# Shaping a minibinder against a MioC family flavoprotein

Target, a MioC family flavoprotein from Gammaproteobacteria: MADITLISGSTLGGAEYVAEHLAEKLEEAGFSTETLHGPLLEDLTPNGLWLLISSTHGAGDIPDNLQPFYDDLQEKQPDLSGVRFGAIGIGSREYDTFCGAIDKLDALLLSCGAKQIGETLKINILEHDIPEDPAEEWTGSWINLIK

Starting minibinder: QRRRRRRYTPAEEALRERIEETLESYRRRIKRLRRAGASEEEIRAVLRELWAKIPHSDGQFEAALAAQ

A model of the two together, with the target as the first chain:
């Protein structure tokens, strides 16, 4: 059973790539990982440690490949009190709703009883050559919070 | 990989497919480099190349679509 489940979503690509990079870094740090790109709620065990990485679509919308997951959470309101999670949003400040998707995901997970560990990282792609750099730095700090 | 919810024009769908092919190609390349013990600098250079090739906002996607 993996120590950390990484959950990624994007409409235009990219978040999956950050997730794969972070999974590699987490394994180098001694954690076992499982990475799920655009999973359904039923693909997840409702306990343990999750790390969400999501881009934002359009005007703050949930990515296409995470919309079913989000809809299931809203409809079913599962008991996620056994879940701890971290959150990374990828977006651009050229839009009014910077990283709106991860904010919606955070709020919904919390409403289902999950506990957030650390603060949500919001990456502005306009400020970075690659989003993997700030994500990796954040993850290094986040590891100390989940011990 | 799940089907997308909203409808896309054929041109939009073609661009999305090319982006996905690029992502998959780079994913495999990065994995090979890591297994071979590539330096962090080598991995970052490849990542910069990837991110320069794909749109990462709706505005960039629309610009790439118009350029086709």
């Amino acid at each position: 059973m993996a120590d950390i489940t990484l959950i990624s979503g994007s409409t235009l690509g990219g978040a999956e790539y950050v997730a794969e990079h972070l999974a590699e870094k987490l394994e180098e740090a001694g954690f076992s990982t499982e990475t799920l790109h655009g999973p359904l709620l039923e693909d997840l065990t409702p306990n343990g440690l999750w790390l969400l990485i999501s881009s934002t679509h359009g005007a703050g919308d949930i990515p296409d490949n995470l919309q079913p997951f989000y809809d299931d959470l809203q409809e079913k309101q599962p008991d996620l009190s056994g879940v701890r999670f971290g959150a990374i949003g990828i977006g651009s400040r050229e839009y009014d709703t910077f990283c709106g998707a991860i904010d919606k995901l955070d709020a919904l997970l919390l409403s289902c009883g999950a506990k957030q560990i650390g603060e949500t990282l919001k990456i502005n792609i306009l400020e970075h050559d690659i989003p993997e750099d700030p994500a990796e730095e954040w993850t290094g700090s986040w590891i100390n919070l989940i011990k | 990989q799940r089907r997308r919810r909203r409808r896309y024009t054929p041109a939009e769908e073609a661009l999305r497919e090319r982006i996905e092919e690029t992502l998959e190609s780079y994913r495999r390349r990065i994995k090979r480099l890591r297994r071979a013990g590539a330096s962090e600098e080598e991995i970052r250079a490849v990542l910069r190349e990837l991110w320069a090739k794909i749109p990462h906002s709706d505005g960039q996607f629309e610009a790439a679509l118009a350029a086709q």

All structures and binding outcomes below were predicted by computer, and none was measured in an experiment.

## The binder's N-terminal loop and position 58

Round 1 made two swaps in the binder: Tyr8 to Arg in the N-terminal loop and Asp58 to Leu in the second helix. The starting design could not be placed reliably on the target, so neither old residue had assignable contacts. With both swaps applied, predicted binding was essentially maintained. The variant had no dependable placement either, which left no contacts to interpret. The starting design remained the parent sequence, the one on which further swaps were made.

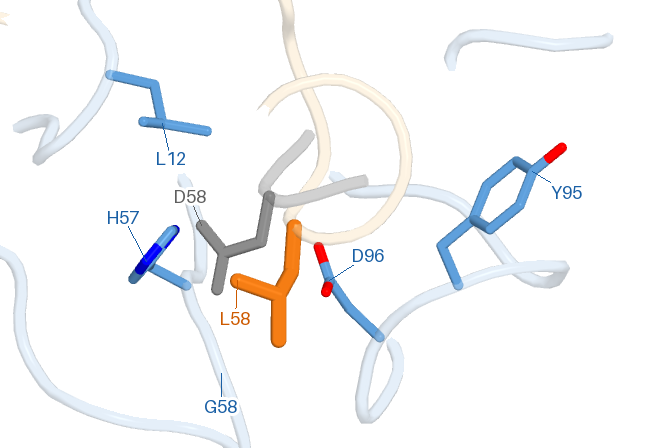
Binder Asp58 to Leu near target Leu12, His57 and Tyr95, with the old side chain gray, the new one orange and target residues blue. In every panel, a dashed line is a polar contact in that particular model; some don't hold up in repeat predictions, and the text doesn't count them.

Round 2 changed binder Asp58, still without known partners, to Glu. The computed verdict on binding was neutral. Lengthening the acidic side chain by a methylene group left the binder's position as uncertain as before, and the swap was not kept.

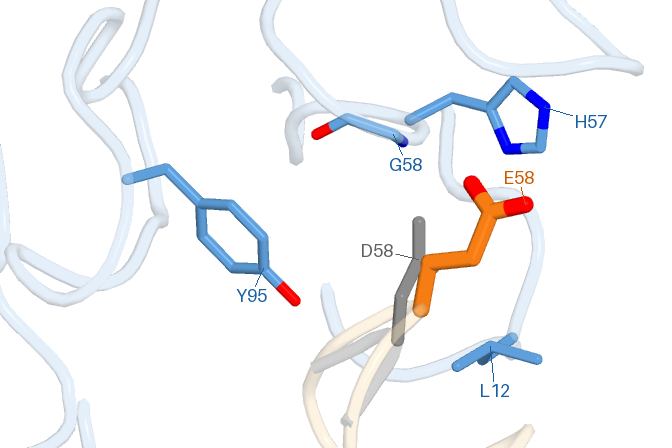
Binder Asp58 to Glu, shown with target Leu12, His57, Gly58 and Tyr95.

## Side chains along the two helices

Round 3 changed Leu47 to Arg in the binder's second helix, where the leucine had no contacts that could be trusted. The variant's predicted affinity for the target increased. The binder now took a defined position, with Arg47 forming a salt bridge to target Glu132, hydrogen bonding to target His21 and lying against target Ile130. Arginine probably suited this site because its aliphatic stem could cover a hydrophobic residue while its charged tip reached the neighboring acid. This variant became the parent sequence.

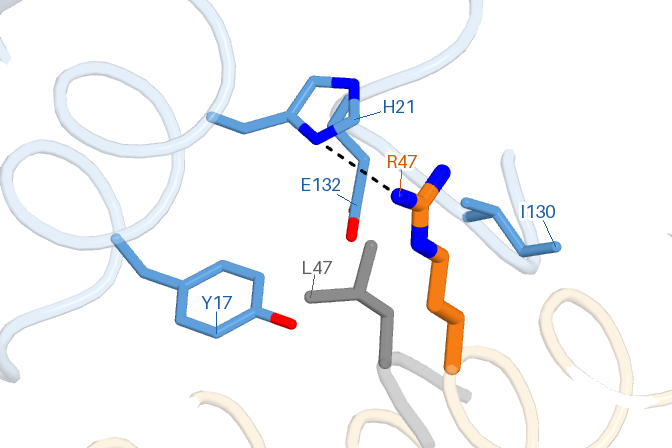
Binder Leu47 to Arg among target Tyr17, His21, Ile130 and Glu132.

Round 4 changed Ile30 to Phe in the binder's first helix. The isoleucine had only grazed target Tyr17. With this swap applied, modelled binding was greatly reduced. The complex lost its defined arrangement, so no new contacts could explain the result. The rigid ring may have crowded the target or disturbed the packing between the binder's helices. Ile30 was retained.

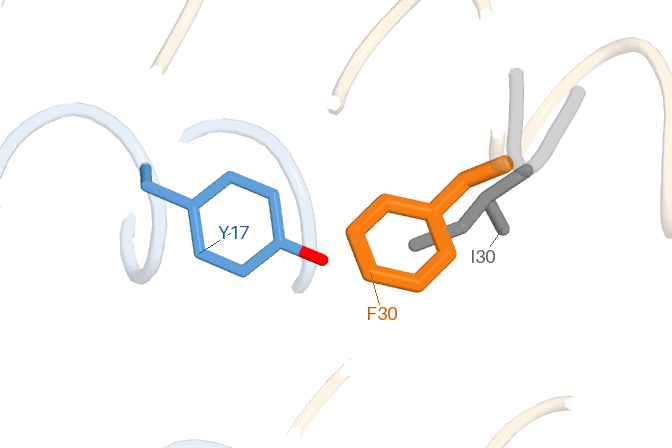
Binder Ile30 to Phe beside target Tyr17.

## Around target Leu12, Tyr17 and Tyr95

Round 5 changed Phe61 to Trp in the binder's second helix, where the phenyl ring rested on target Leu12. The predicted effect on binding was unfavorable. Trp61 still met Leu12, binder Arg27 gained a salt bridge to target Glu20, and binder Ser57 settled against target Tyr95. These contacts did not account for the decline, although the larger indole may have fitted less comfortably. The swap was discarded.

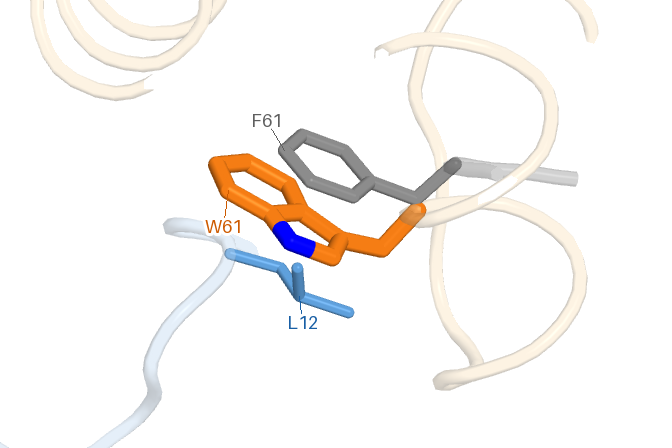
Binder Phe61 to Trp beside target Leu12.

Round 6 combined Ser57 to Thr with Asp58 to Ala in the same helix. Binder Ser57 had brushed target Leu12 and Glu94, while Asp58 had lain against target Tyr95 and hydrogen bonded to the backbone of target Gly58. The double variant's computed affinity increased.

Thr57 kept the serine's light contacts and added others with target Ile125 and Leu126. Ala58 gave up the hydrogen bond and only skimmed target His57 and Tyr95. Threonine's extra methyl group may have suited its hydrophobic neighbors, or removing a carboxylate may have eased the approach to an acidic target. Neither swap could be credited alone, and both entered the parent sequence.

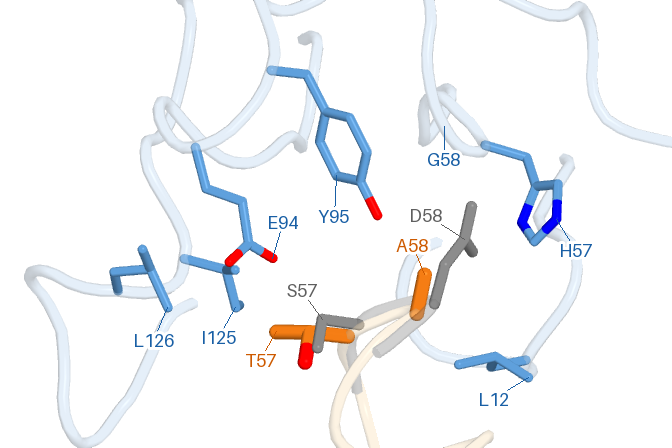
Binder Ser57 to Thr and Asp58 to Ala, with target residues including Leu12, Glu94, Tyr95 and Ile125.

Round 7 changed Pro55 to Arg in the binder's second helix. The proline had made glancing contact with target Leu12. With arginine in its place, binding was predicted to be reduced. Arg55 leaned on target Ile125 and hydrogen bonded to the backbone of that residue and of target His128, while binder Trp51 and Phe61 also gained contacts. However, binder Arg47 lost its salt bridge to target Glu132, and binder His56 left target Ile125. Those losses may have outweighed the gains, and the parent sequence was unchanged.

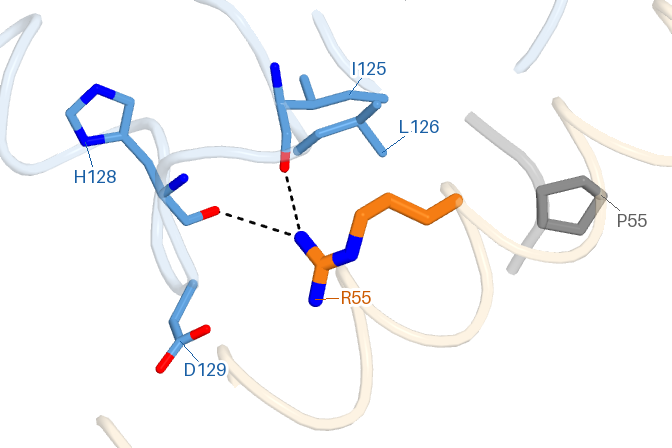
Binder Pro55 to Arg near target Ile125, Leu126, His128 and Asp129, with the old binder superimposed on the new pose.

Round 8 paired Arg27 to Lys in the binder's first helix with Gly59 to Ala in the second. Arg27 had lain across target Tyr17 and Glu20, and Gly59 had been just within reach of target Tyr95. For this pair, the modelled binding verdict was neutral. Lys27 kept both neighbors and formed a salt bridge with Glu20, while Ala59 stayed at the edge of Tyr95. Both new residues seemed to fill much the same roles as the old, and neither was carried forward.

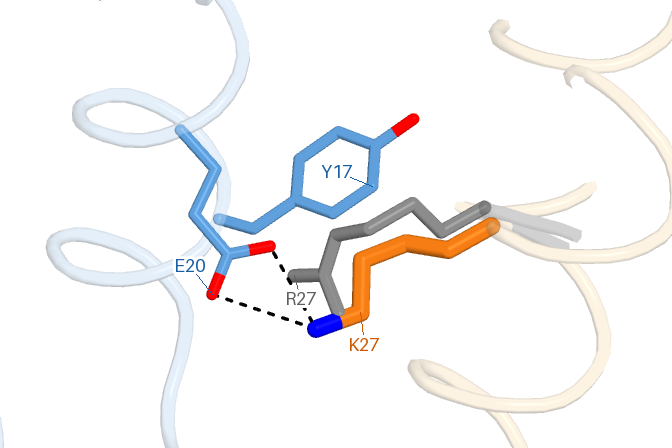
Binder Arg27 to Lys beside target Tyr17 and Glu20.

Round 9 changed binder Phe61, still seated on target Leu12, to Tyr. The variant's expected affinity decreased. Tyr61 contacted target Thr11 as well as Leu12, and binder Trp51 reached target Ile125, so the contacts offered no clear cause. Like tryptophan, tyrosine added bulk and a polar group, either of which might have been costly beside a leucine. Phe61 stayed.

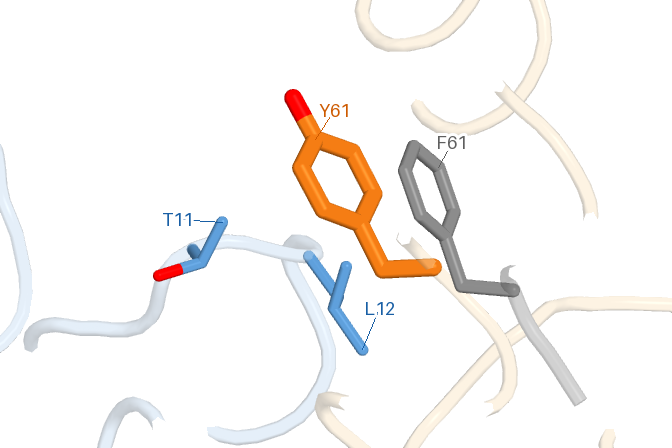
Binder Phe61 to Tyr beside target Thr11 and Leu12.

Round 10 combined Leu23 to Ile in the binder's first helix with Pro55 to Arg. Leu23 had sat against target Gly13 and Tyr17, and Pro55 had lightly touched target Leu12. With both swaps applied, predicted binding was enhanced.

The binder shifted on the target. Ile23 kept the leucine's partners, and Arg55 only brushed target Ile125, His128 and Asp129. Binder Lys31 gained a salt bridge to target Glu24, while binder Trp51 and Phe61 reached target Val18 and Thr11, respectively. Binder His56 again left target Ile125, and Arg47 lost its hydrogen bond to target His21 but this time held its salt bridge. The β-branched isoleucine may have seated the helices in a way that accommodated Arg55. Both swaps joined the parent sequence.

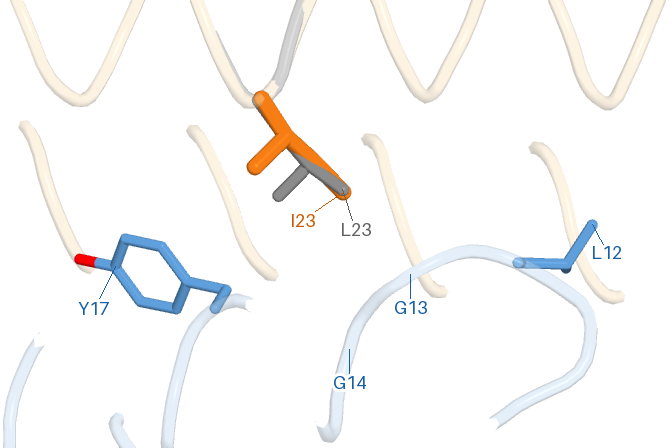
Binder Leu23 to Ile among target Leu12, Gly13, Gly14 and Tyr17.

## Charged positions in and around the interface

Round 11 changed Arg5 to Gly in the binder's loop, where the arginine had no lasting contact with the target. The predicted effect on binding was neutral. Gly5 likewise found no partner, which suggested that this side chain mattered little. A salt bridge appeared between binder Arg34 and target Glu24 without evident benefit, and the swap was set aside.

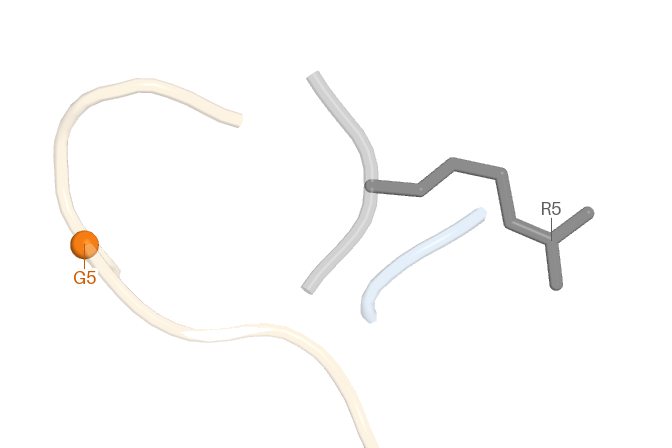
Binder Arg5 to Gly, with the old binder superimposed on the new pose and no target residue near enough to draw.

Round 12 returned binder Arg55 to Pro while leaving Ile23 in place. The arginine had been in light contact with target Ile125, His128 and Asp129. This variant's modelled affinity decreased. Pro55 grazed target Leu12 and the binder shifted, separating its Arg27 from target Tyr17, its Lys31 from target Glu24 and its Phe61 from target Thr11. New contacts, including those of binder Trp51 and His56 with target Ile125, apparently did not compensate.

Arg55 was therefore kept. It was favored over proline alongside Ile23 but disfavored alongside Leu23, so its value probably lay in how the two positions together seated the binder.

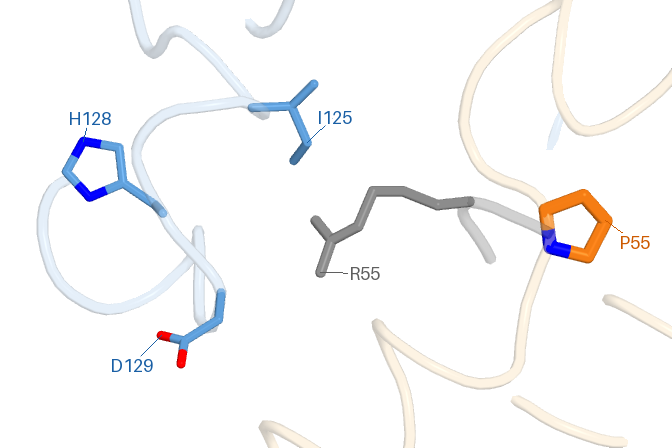
Binder Arg55 to Pro, shown with target Ile125, His128 and Asp129.

Round 13 tried Arg27 to Lys alone. In this parent sequence, binder Arg27 lay against target Tyr17 and Glu20 and formed a salt bridge with the latter. With lysine substituted, computed binding was maintained. Lys27 preserved the salt bridge and the Tyr17 contact, so either long basic side chain appeared adequate. Among other small rearrangements, target Glu24 traded binder Lys31 for Arg34. The parent sequence kept Arg27.

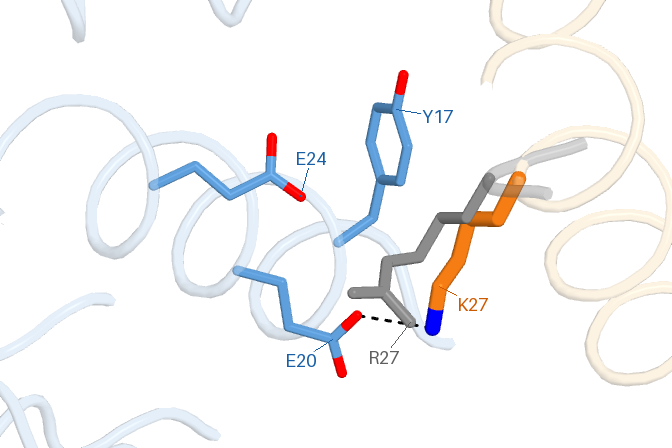
Binder Arg27 to Lys near target Tyr17, Glu20 and Glu24.

Round 14 changed the binder's Glu42 to Ala, at a second-helix position with no persistent target contact. The binding prediction was neutral. Ala42 did not engage the target either, the likely reason that little changed, although binder Arg5 came to rest on target Asn65. The swap was not adopted.

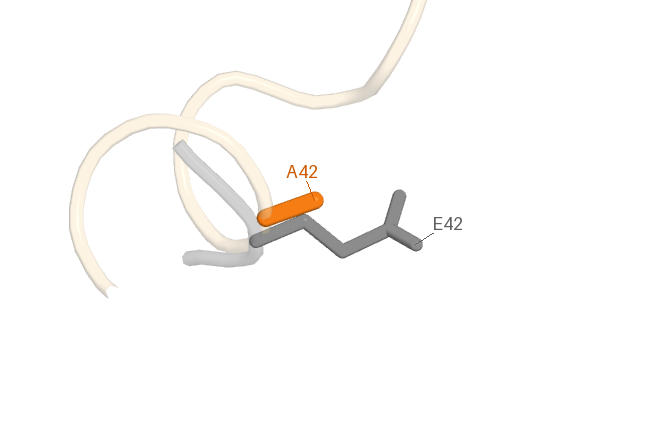
Binder Glu42 to Ala, with no target residue close enough to show.

Round 15 made two swaps in the binder's loop, Arg3 to Leu and Arg6 to His. Arg3 had touched target Leu40 and formed a salt bridge with target Glu42, while Arg6 had lain against target Asp64. The variant's predicted affinity was maintained. Leu3 had no stable partner, His6 only skimmed Asp64, and the bridge from binder Lys31 to target Glu24 disappeared. Such charge pairs may have been worth little because they were mobile or exposed to water. The parent sequence stood.

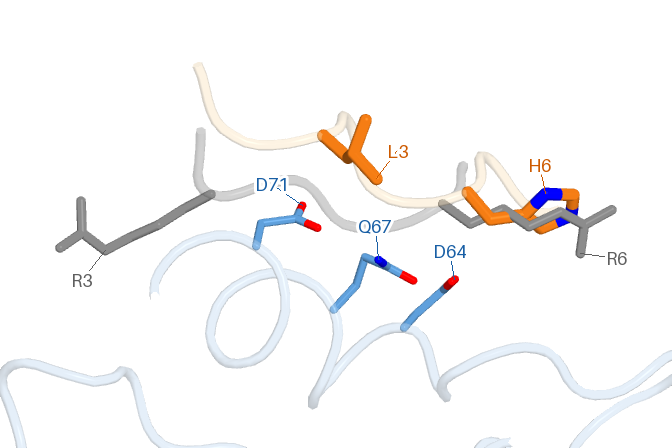
Binder Arg3 to Leu and Arg6 to His near target Asp64, Gln67 and Asp71, with the old binder superimposed on the new pose.

Round 16 restored two starting residues in the binder, Arg47 to Leu and Thr57 to Ser. Arg47 had covered target Ile130 and paired with target Glu132, and Thr57 had rested on target Leu12. With these swaps applied, modelled binding was sharply reduced.

Leu47 still met Ile130 but could form no salt bridge, and Ser57 made only faint contact with Leu12. The binder shifted, gaining some contacts but losing the hydrogen bond from its Arg16 to the backbone of target Thr11, along with the contacts of its Ile23 with target Gly13 and its Arg27 with target Glu20. Given round 3, losing Arg47 was probably a major cause, although the serine's share was not isolated. Both swaps were rejected.

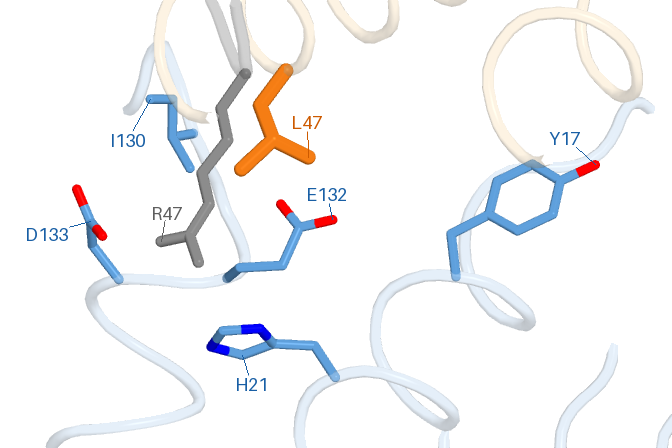
Binder Arg47 to Leu among target Tyr17, His21, Ile130, Glu132 and Asp133.

## The interface as a whole

The best design was the parent sequence established in round 10, carrying Leu23 to Ile, Leu47 to Arg, Pro55 to Arg, Ser57 to Thr and Asp58 to Ala. It was predicted to bind far better than the starting design, through a confidently modelled interface.

Final minibinder: QRRRRRRYTPAEEALRERIEETIESYRRRIKRLRRAGASEEEIRAVRRELWAKIRHTAGQFEAALAAQ

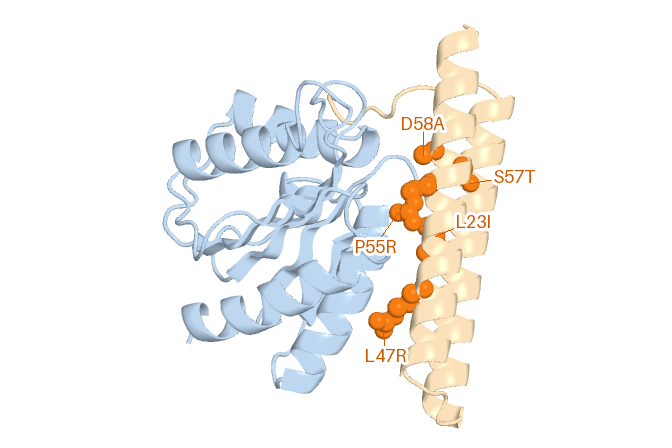
The final complex, with the target pale blue, the binder pale orange and side chains that differ from the start as orange spheres.

The predictions favored a binder with hydrophobic side chains over the target's surface from Leu12 to Val18 and long basic ones toward the surrounding acids. The best-supported choice was arginine at binder position 47, spanning target Ile130 and Glu132. Binder Arg44 and Arg48 also lay on Ile130 and paired with target Asp133 and Asp129, respectively, though neither was varied. At binder position 27, arginine or lysine served against target Tyr17 and Glu20.

In the hydrophobic center, binder Ile23, Leu50 and Trp51 gathered around target Tyr17, while binder Ile19, Thr57 and Phe61 covered target Leu12. Trp51 also reached target Gly14, Val18 and Pro131 and hydrogen bonded to Glu132, but its importance, like that of Ile19 and Leu50, was inferred from the structure alone. The predictions favored Ile23 together with Arg55, and Thr57 together with Ala58.

They disfavored phenylalanine at binder position 30, tryptophan or tyrosine at 61, leucine at 47, and Arg55 alongside Leu23. Swaps in the N-terminal loop made little difference, and added contacts alone were a poor guide to stronger predicted binding.